The target was a Mutator family transposase from Methylobacterium durans, possibly a single domain of it. The site was a mostly helical surface, with a strongly acidic stretch alongside a small hydrophobic patch and a pair of arginines.

Target sequence: MTPATRCSRTIEHLSALTTSDVAHRVVQALDELEDAYPDRSDRVIAMEDVLQTFVRSRAGKERKAPFARFVYVTINRRLSVVR

The starting binder was a nanobody: QVQLVESGGGLVQAEGSLRLSCLVSGDDSDVFGMGWYRQAPGKQREFVARINYRGSTSYADSVRGRFTISKDNSKKTLYLQMGSLQPEDTAVYYCRLSSFDRYWGQGTQVTVSS

The two are predicted to dock like this:
Amino acid sequence: MTPATRCSRTIEHLSALTTSDVAHRVVQALDELEDAYPDRSDRVIAMEDVLQTFVRSRAGKERKAPFARFVYVTINRRLSVVR
Amino acid sequence: QVQLVESGGGLVQAEGSLRLSCLVSGDDSDVFGMGWYRQAPGKQREFVARINYRGSTSYADSVRGRFTISKDNSKKTLYLQMGSLQPEDTAVYYCRLSSFDRYWGQGTQVTVSS
Repeated sequence: MTPATRCSRTIEHLSALTTSDVAHRVVQALDELEDAYPDRSDRVIAMEDVLQTFVRSRAGKERKAPFARFVYVTINRRLSVVR
Repeated sequence: QVQLVESGGGLVQAEGSLRLSCLVSGDDSDVFGMGWYRQAPGKQREFVARINYRGSTSYADSVRGRFTISKDNSKKTLYLQMGSLQPEDTAVYYCRLSSFDRYWGQGTQVTVSS
């Protein structure tokens, strides 16, 4: 299982949780994804893959939900720094 | 706006020890985790150690058992205690915070002589 697939599955699992630490866990999953790809080009590709997967997911389609907004904002901000 | 200042690097003999510090200043209310990374000449920057908001730690295999990450929330300082240093640990060490963004420090040079 690729790091991008693992990250996407983790985010999907977290979308079903109601715990107060979900934001921290999303951030940790993204940190682990980025750390798996030391090369900048590979890292951008992996992060865009996770974003695209989330856009198509059930949780990502709820675009105004706090969880979806948090994931979209976090990934996009990280992409702007990496690029 | 967050600023990170690493310190504690220097020249040390093999098998020696160093303690790196990373002072966090500015608005860190959204910080979810902290970590150390390093970049040796001609290599890509690599993960060294991470500590999350609950204090749980993880390490790269190459440093496990020799390095210890810790934090002092009251001083807004992240530490890396480095023991049993080897020449291959020679690198610029960077502190990084994780929030919506990931912030880098300027780096501190660690040089391990044989």

Numbering ran sequentially along each chain, not by an antibody scheme. Every structure and effect on binding described here was computed, and however believable, none was measured. Each round made substitutions in the template, the best design so far, and was compared with it. Substituted positions are the binder's, and the residues they touched are the target's.

The first round changed D to H at position 101 in CDR3, where the aspartate lay against the target's R77 and formed a salt bridge with it. Predicted binding was essentially unchanged, and the template stayed. Histidine kept the packing without the salt bridge, suggesting that this charge pair contributed little.

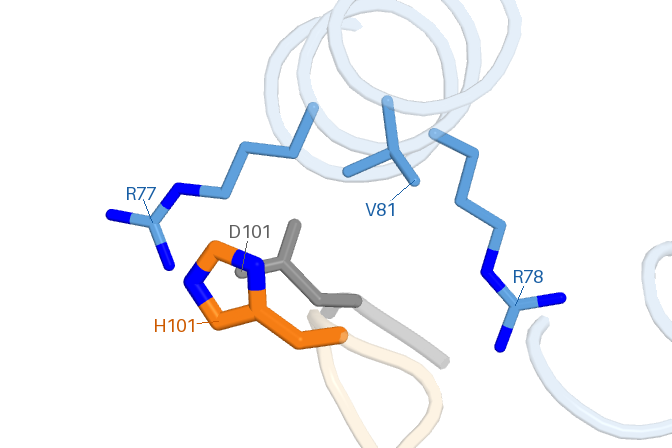
D to H at position 101 near the target's R77, R78 and V81, with the old side chain gray, the new one orange and target residues blue. In every panel, a dashed line is a polar contact in that particular model; only those that persist from model to model count as bonds in the text.

Round two substituted F to H at position 100. The phenylalanine rested on F70, V73 and R77, and its backbone hydrogen bonded to R78. The result was a large predicted loss. No reliable pose emerged, but a bulky polar ring may have been a poor match for this largely hydrophobic patch.

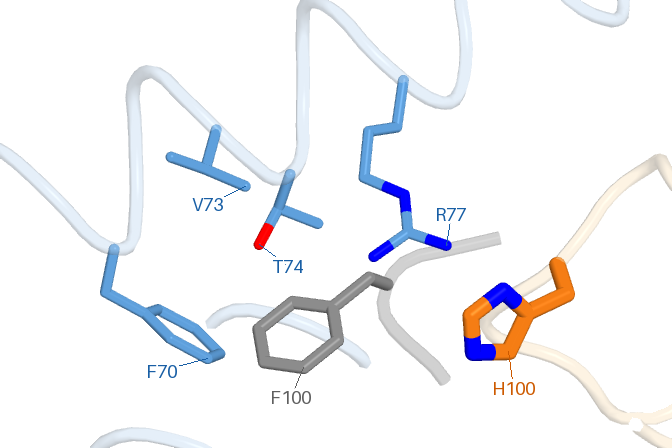
F to H at position 100, overlaid on the earlier pose, with the target's F70, V73, T74 and R77.

Round three paired S to H at position 99 with Y to M at position 103. The serine's backbone bonded to R78, while the tyrosine had no steady target contact. Predicted binding fell sharply. The variant could not be placed with confidence, and neither substitution could be singled out.

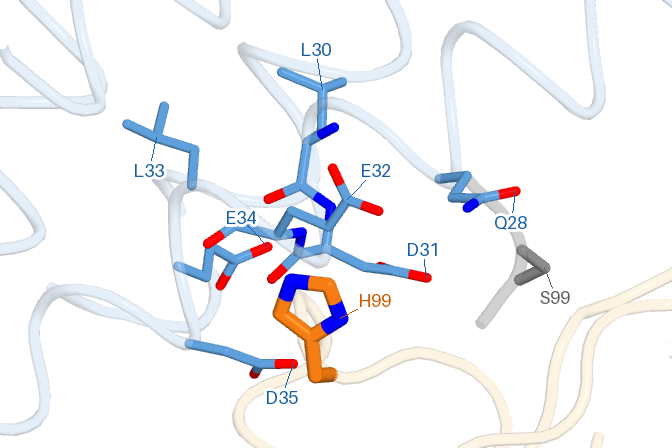
S to H at position 99, overlaid on the earlier pose, with target residues including Q28, D31, E34 and D35.

In round four came G to L at position 33, a CDR1 glycine with no lasting hold on the target. This gave a predicted gain and became the template. Leucine packed on H24, V27 and Q28, and the binder's R50 and N52 picked up contacts on the same helix, though some framework packing was lost. The side chain probably filled space that glycine had left empty.

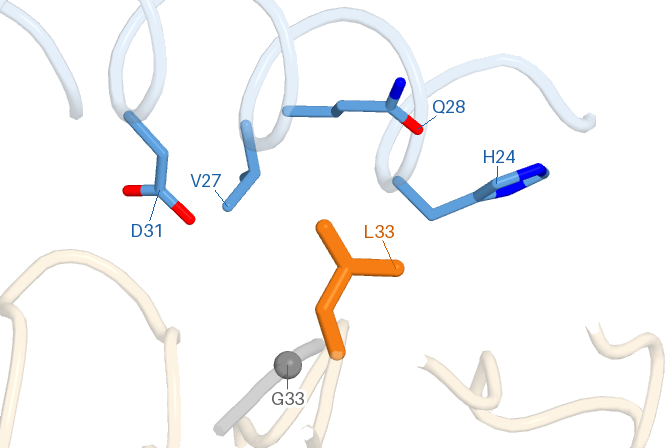
G to L at position 33, with the target's H24, V27, Q28 and D31.

Round five combined F to L at position 32 with F to T at position 100. The first ring touched A23, H24, V27 and F70, and the second F70, V73, T74 and R77. A predicted gain followed, and both were carried forward. Leucine retained A23, H24 and F70, while threonine retained F70, T74 and the backbone bond to R78. Two phenylalanines may have crowded the target's F70, although the individual effects were not separated.

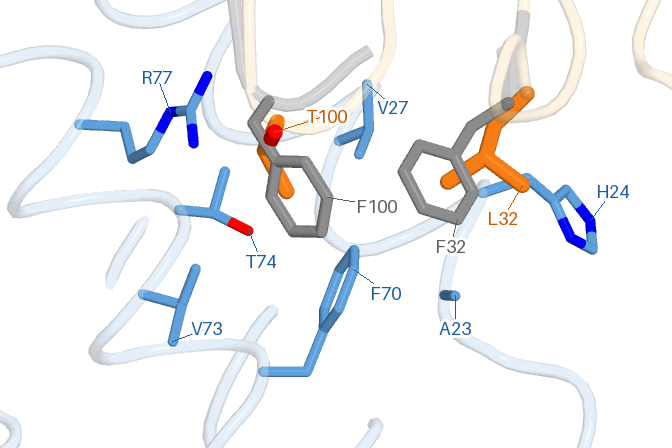
F to L at position 32 and F to T at position 100, with target residues including H24, V27, F70 and T74.

Round six tried R to Y at position 54 in CDR2, where arginine formed a salt bridge with D21. The predicted loss was large. Tyrosine hydrogen bonded to D21 and packed on D21 and H24, but the binder's N52 and Y53 lost hydrogen bonds and its L32 left F70. The ring apparently gave up the charge pair and disturbed its neighbours as well.

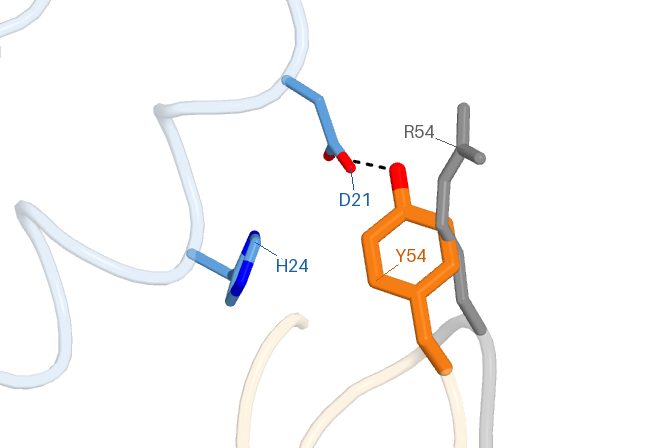
R to Y at position 54, with the target's D21 and H24.

Round seven made three substitutions: N to T at position 52, T to W at position 100 and R to D at position 102. The asparagine bonded to H24, the threonine touched F70, T74 and R78, and the arginine formed salt bridges with D31, E34 and D35 while lying close to the like-charged R78. Together they brought a large predicted loss. Without a dependable pose, an aspartate facing three acids and an oversized tryptophan were only plausible suspects.

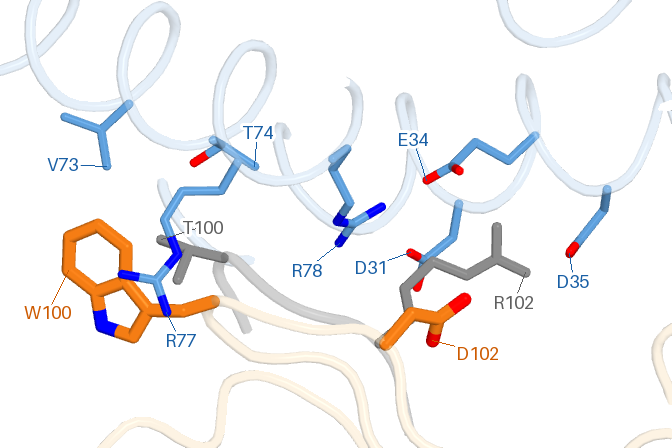
T to W at position 100 and R to D at position 102, overlaid on the earlier pose, with target residues including D31, E34, D35 and T74.

Round eight introduced L to I at position 32, N to R at position 52 and R to Y at position 102. The old residues touched, respectively, A23, H24 and F70; H24 alone; and the three acids and R78. Again the predicted loss was large. Isoleucine reached only H24 and V27, arginine turned to Q28, and tyrosine bonded to E34 and packed on E34, R78 and V81. These contacts may not have made up for those lost at F70 and D21, where the binder's Y53 stopped bonding.

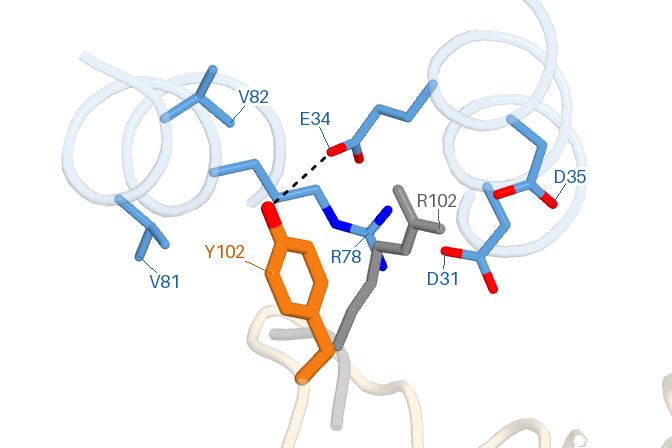
R to Y at position 102, with target residues including D31, E34, D35, R78 and V81.

Round nine took L to G at position 33, T to F at position 100 and R to S at position 102, replacing the residues on H24, V27 and Q28, on F70, T74 and R78, and on the acids. Predicted binding dropped steeply. Glycine made no steady contact, phenylalanine packed on F70 and V73 without the backbone bond, and serine only grazed R78. Undoing the favorable leucine at 33 probably accounted for part of the loss.

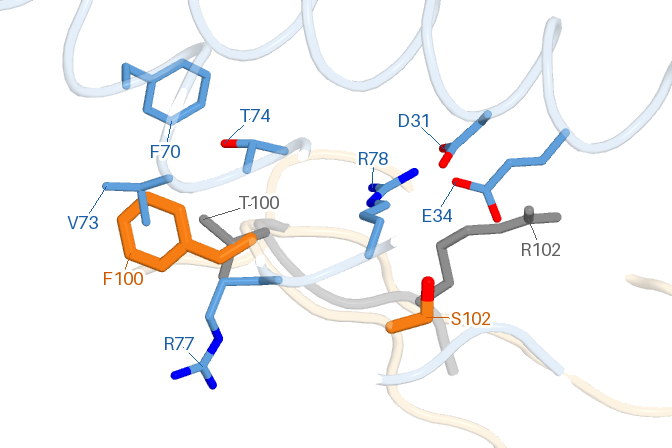
T to F at position 100 and R to S at position 102, with target residues including D31, E34, F70, V73 and R78.

Round ten joined L to Y at position 32, which sat on A23, H24 and F70, with R to Y at position 54, which paired with D21. A large predicted loss resulted, with no trustworthy pose. The substitution at 54 had already done comparable harm alone, so little could be inferred about tyrosine at 32.

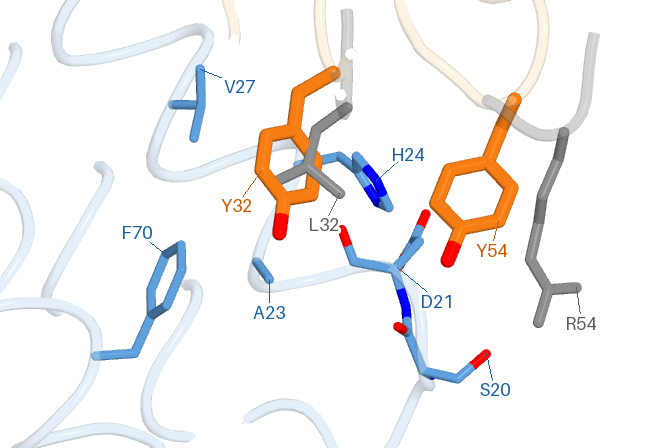
L to Y at position 32 and R to Y at position 54, with target residues including D21, A23, H24 and F70.

Round eleven made L to Q at position 33 and Y to F at position 53. The leucine covered H24, V27 and Q28, and the tyrosine packed on H24 and bonded to D21. The pair produced a predicted loss. Glutamine kept Q28 and bonded to D31 but left H24 and V27, while phenylalanine kept only H24. The new polar contact seemingly did not repay the lost packing and D21 bond.

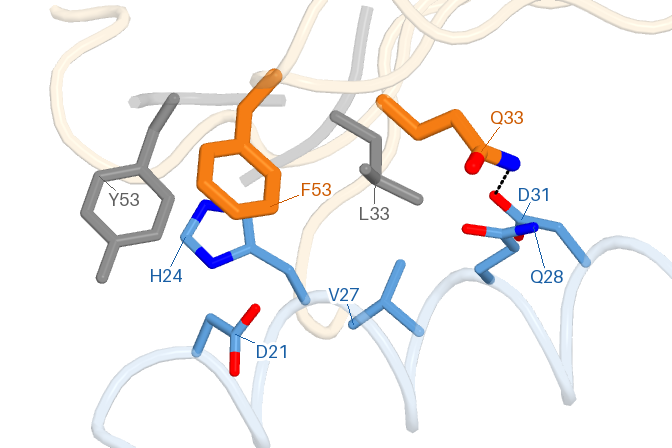
L to Q at position 33 and Y to F at position 53, with the target's D21, H24, V27, Q28 and D31.

In round twelve, L to G at position 32 accompanied S to N at position 99, altering the residues on A23, H24 and F70 and on R78. The outcome was a large predicted loss, and the pose was unresolved. Glycine presumably emptied a hydrophobic contact, though enlarging the serine may also have mattered.

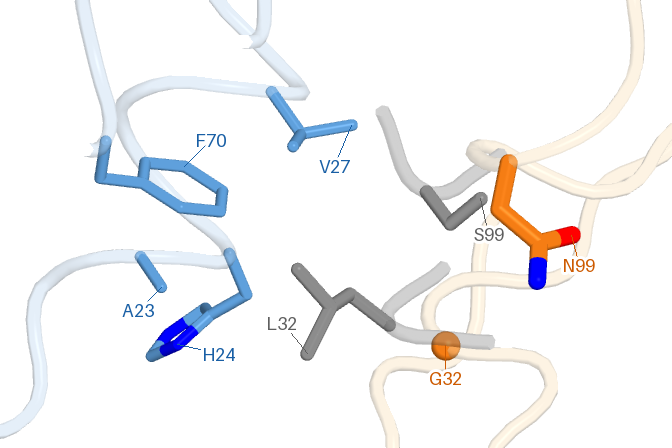
L to G at position 32 and S to N at position 99, overlaid on the earlier pose, with the target's A23, H24, V27 and F70.

Round thirteen tested L to N at position 33, the contact with H24, V27 and Q28, together with D to F at position 101, the salt bridge to R77. This came out as a predicted loss. Asparagine bonded only to the backbone of H24, and phenylalanine packed on V81. Since the salt bridge had seemed dispensable in round one, the lost leucine packing was the likelier cause.

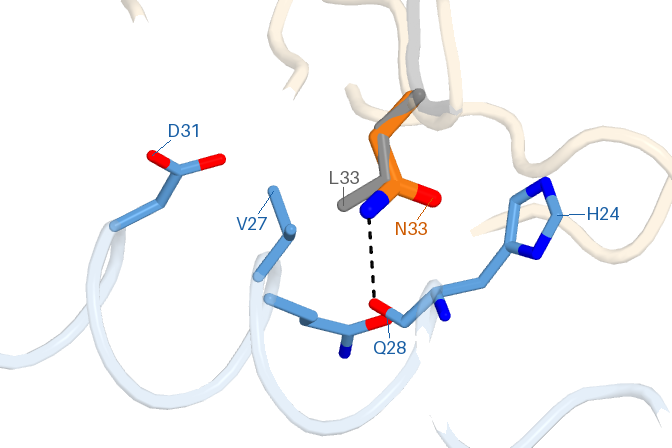
L to N at position 33, with the target's H24, V27, Q28 and D31.

Round fourteen changed S to P at position 98 and D to Y at position 101, whose original side chains hydrogen bonded to D31 and paired with R77. The predicted loss was large, and no convincing pose was found. Proline lacks the serine's hydroxyl and could have distorted CDR3, but its effect was not isolated.

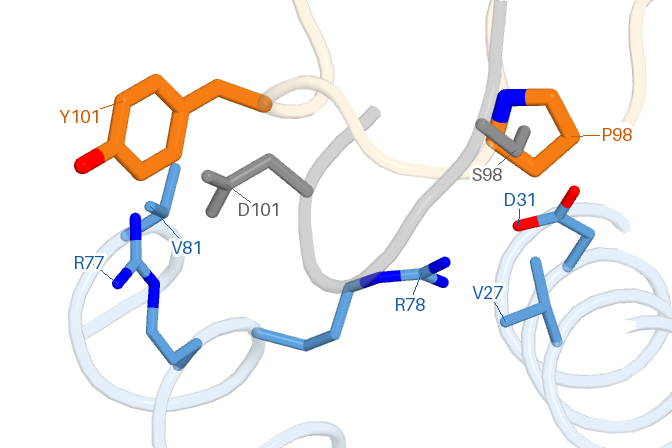
S to P at position 98 and D to Y at position 101, overlaid on the earlier pose, with target residues including D31, R77 and R78.

Round fifteen brought L to M at position 32, on A23, H24 and F70, and R to S at position 102, among the acids and beside R78. It yielded a predicted gain, and both entered the template. Methionine added V27, serine barely reached R78, and the binder's R50 formed a salt bridge with D35. Fuller packing and relief of repulsion from R78 may have outweighed the arginine's lost salt bridges. Serine at 102 was therefore unlikely to explain round nine by itself.

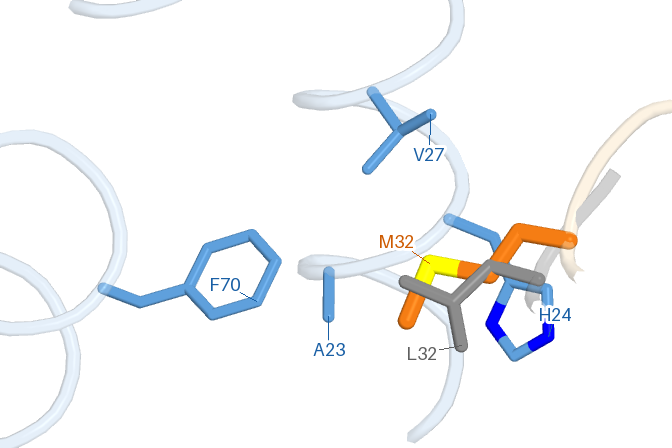
L to M at position 32, with the target's A23, H24, V27 and F70.

Round sixteen combined M to Y at position 32, Y to W at position 53 and D to G at position 101. Methionine touched A23, H24, V27 and F70, tyrosine packed on D21 and H24 and bonded to D21, and aspartate paired with R77. The three gave a predicted gain and were kept. The new tyrosine held all four contacts, tryptophan lost the hydrogen bond but extended the packing to R25, and glycine's backbone bonded to R78. The binder's T100 also settled against R77. Broader packing and a more flexible CDR3 could both have helped.

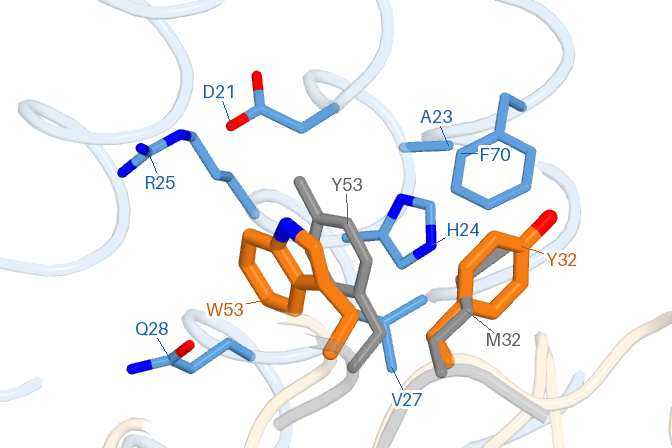
M to Y at position 32 and Y to W at position 53, with target residues including D21, H24, R25, V27 and F70.

Round seventeen made R to K at position 54, by then only brushing D21, and R to G at position 96, which formed salt bridges with D31 and E34 near R78. It led to a large predicted loss with no confident placement. Removing the binder's R96 was the more likely cause, since with R102 gone it supplied the remaining salt bridges to those two acids.

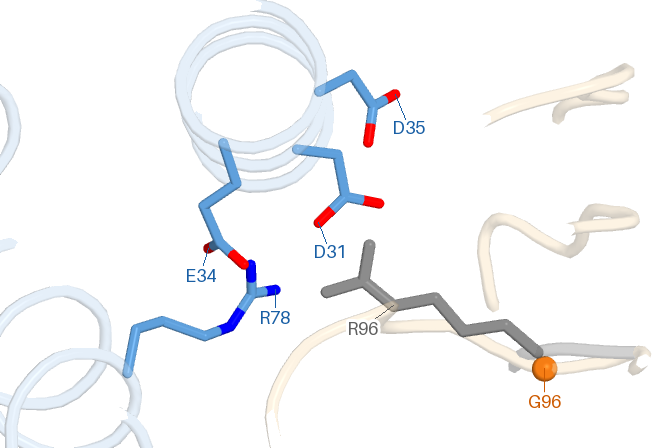
R to G at position 96, overlaid on the earlier pose, with the target's D31, E34, D35 and R78.

The best design overall came from round sixteen and carried Y32, L33, W53, T100, G101 and S102. It showed a large predicted gain over the start, with a confidently modelled interface.

Final sequence: QVQLVESGGGLVQAEGSLRLSCLVSGDDSDVYLMGWYRQAPGKQREFVARINWRGSTSYADSVRGRFTISKDNSKKTLYLQMGSLQPEDTAVYYCRLSSTGSYWGQGTQVTVSS

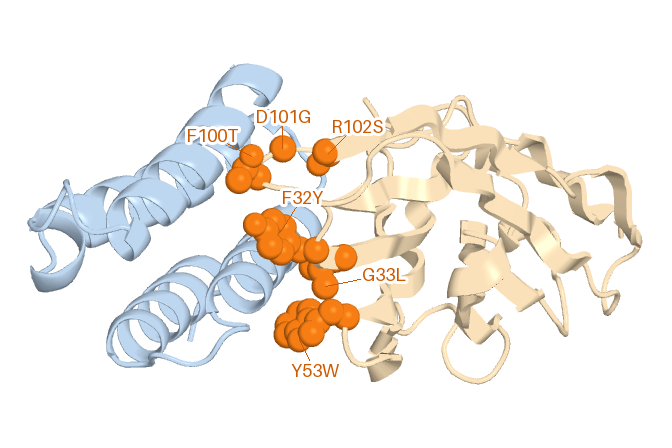
The final complex, with the target pale blue, the binder pale orange and side chains that differ from the start as orange spheres.

The predictions favored a binder that covered the target's A23, H24, V27, Q28 and F70 with a sizeable hydrophobic or aromatic residue at 32 and leucine at 33, and laid a broad aromatic at 53 over D21, H24 and R25. At the target's acidic stretch they favored the binder's R96 against D31 and E34, S98 bonded to D31, and R50, Y37 and F47 around D35, with Q44 reaching P38 and D39. Around the target's T74, R77 and R78, they favored a compact CDR3 of S99, T100, G101 and S102, holding R78 through backbone hydrogen bonds, with no need for a salt bridge to R77.

The clearest things to avoid, each tested alone, were histidine at 100 and tyrosine in place of arginine at 54. Designs with glycine at 32 or 96, glycine or a polar amide at 33, a larger residue at 99, proline at 98 or an acid at 102 also fared worse in the predictions, though always alongside other substitutions.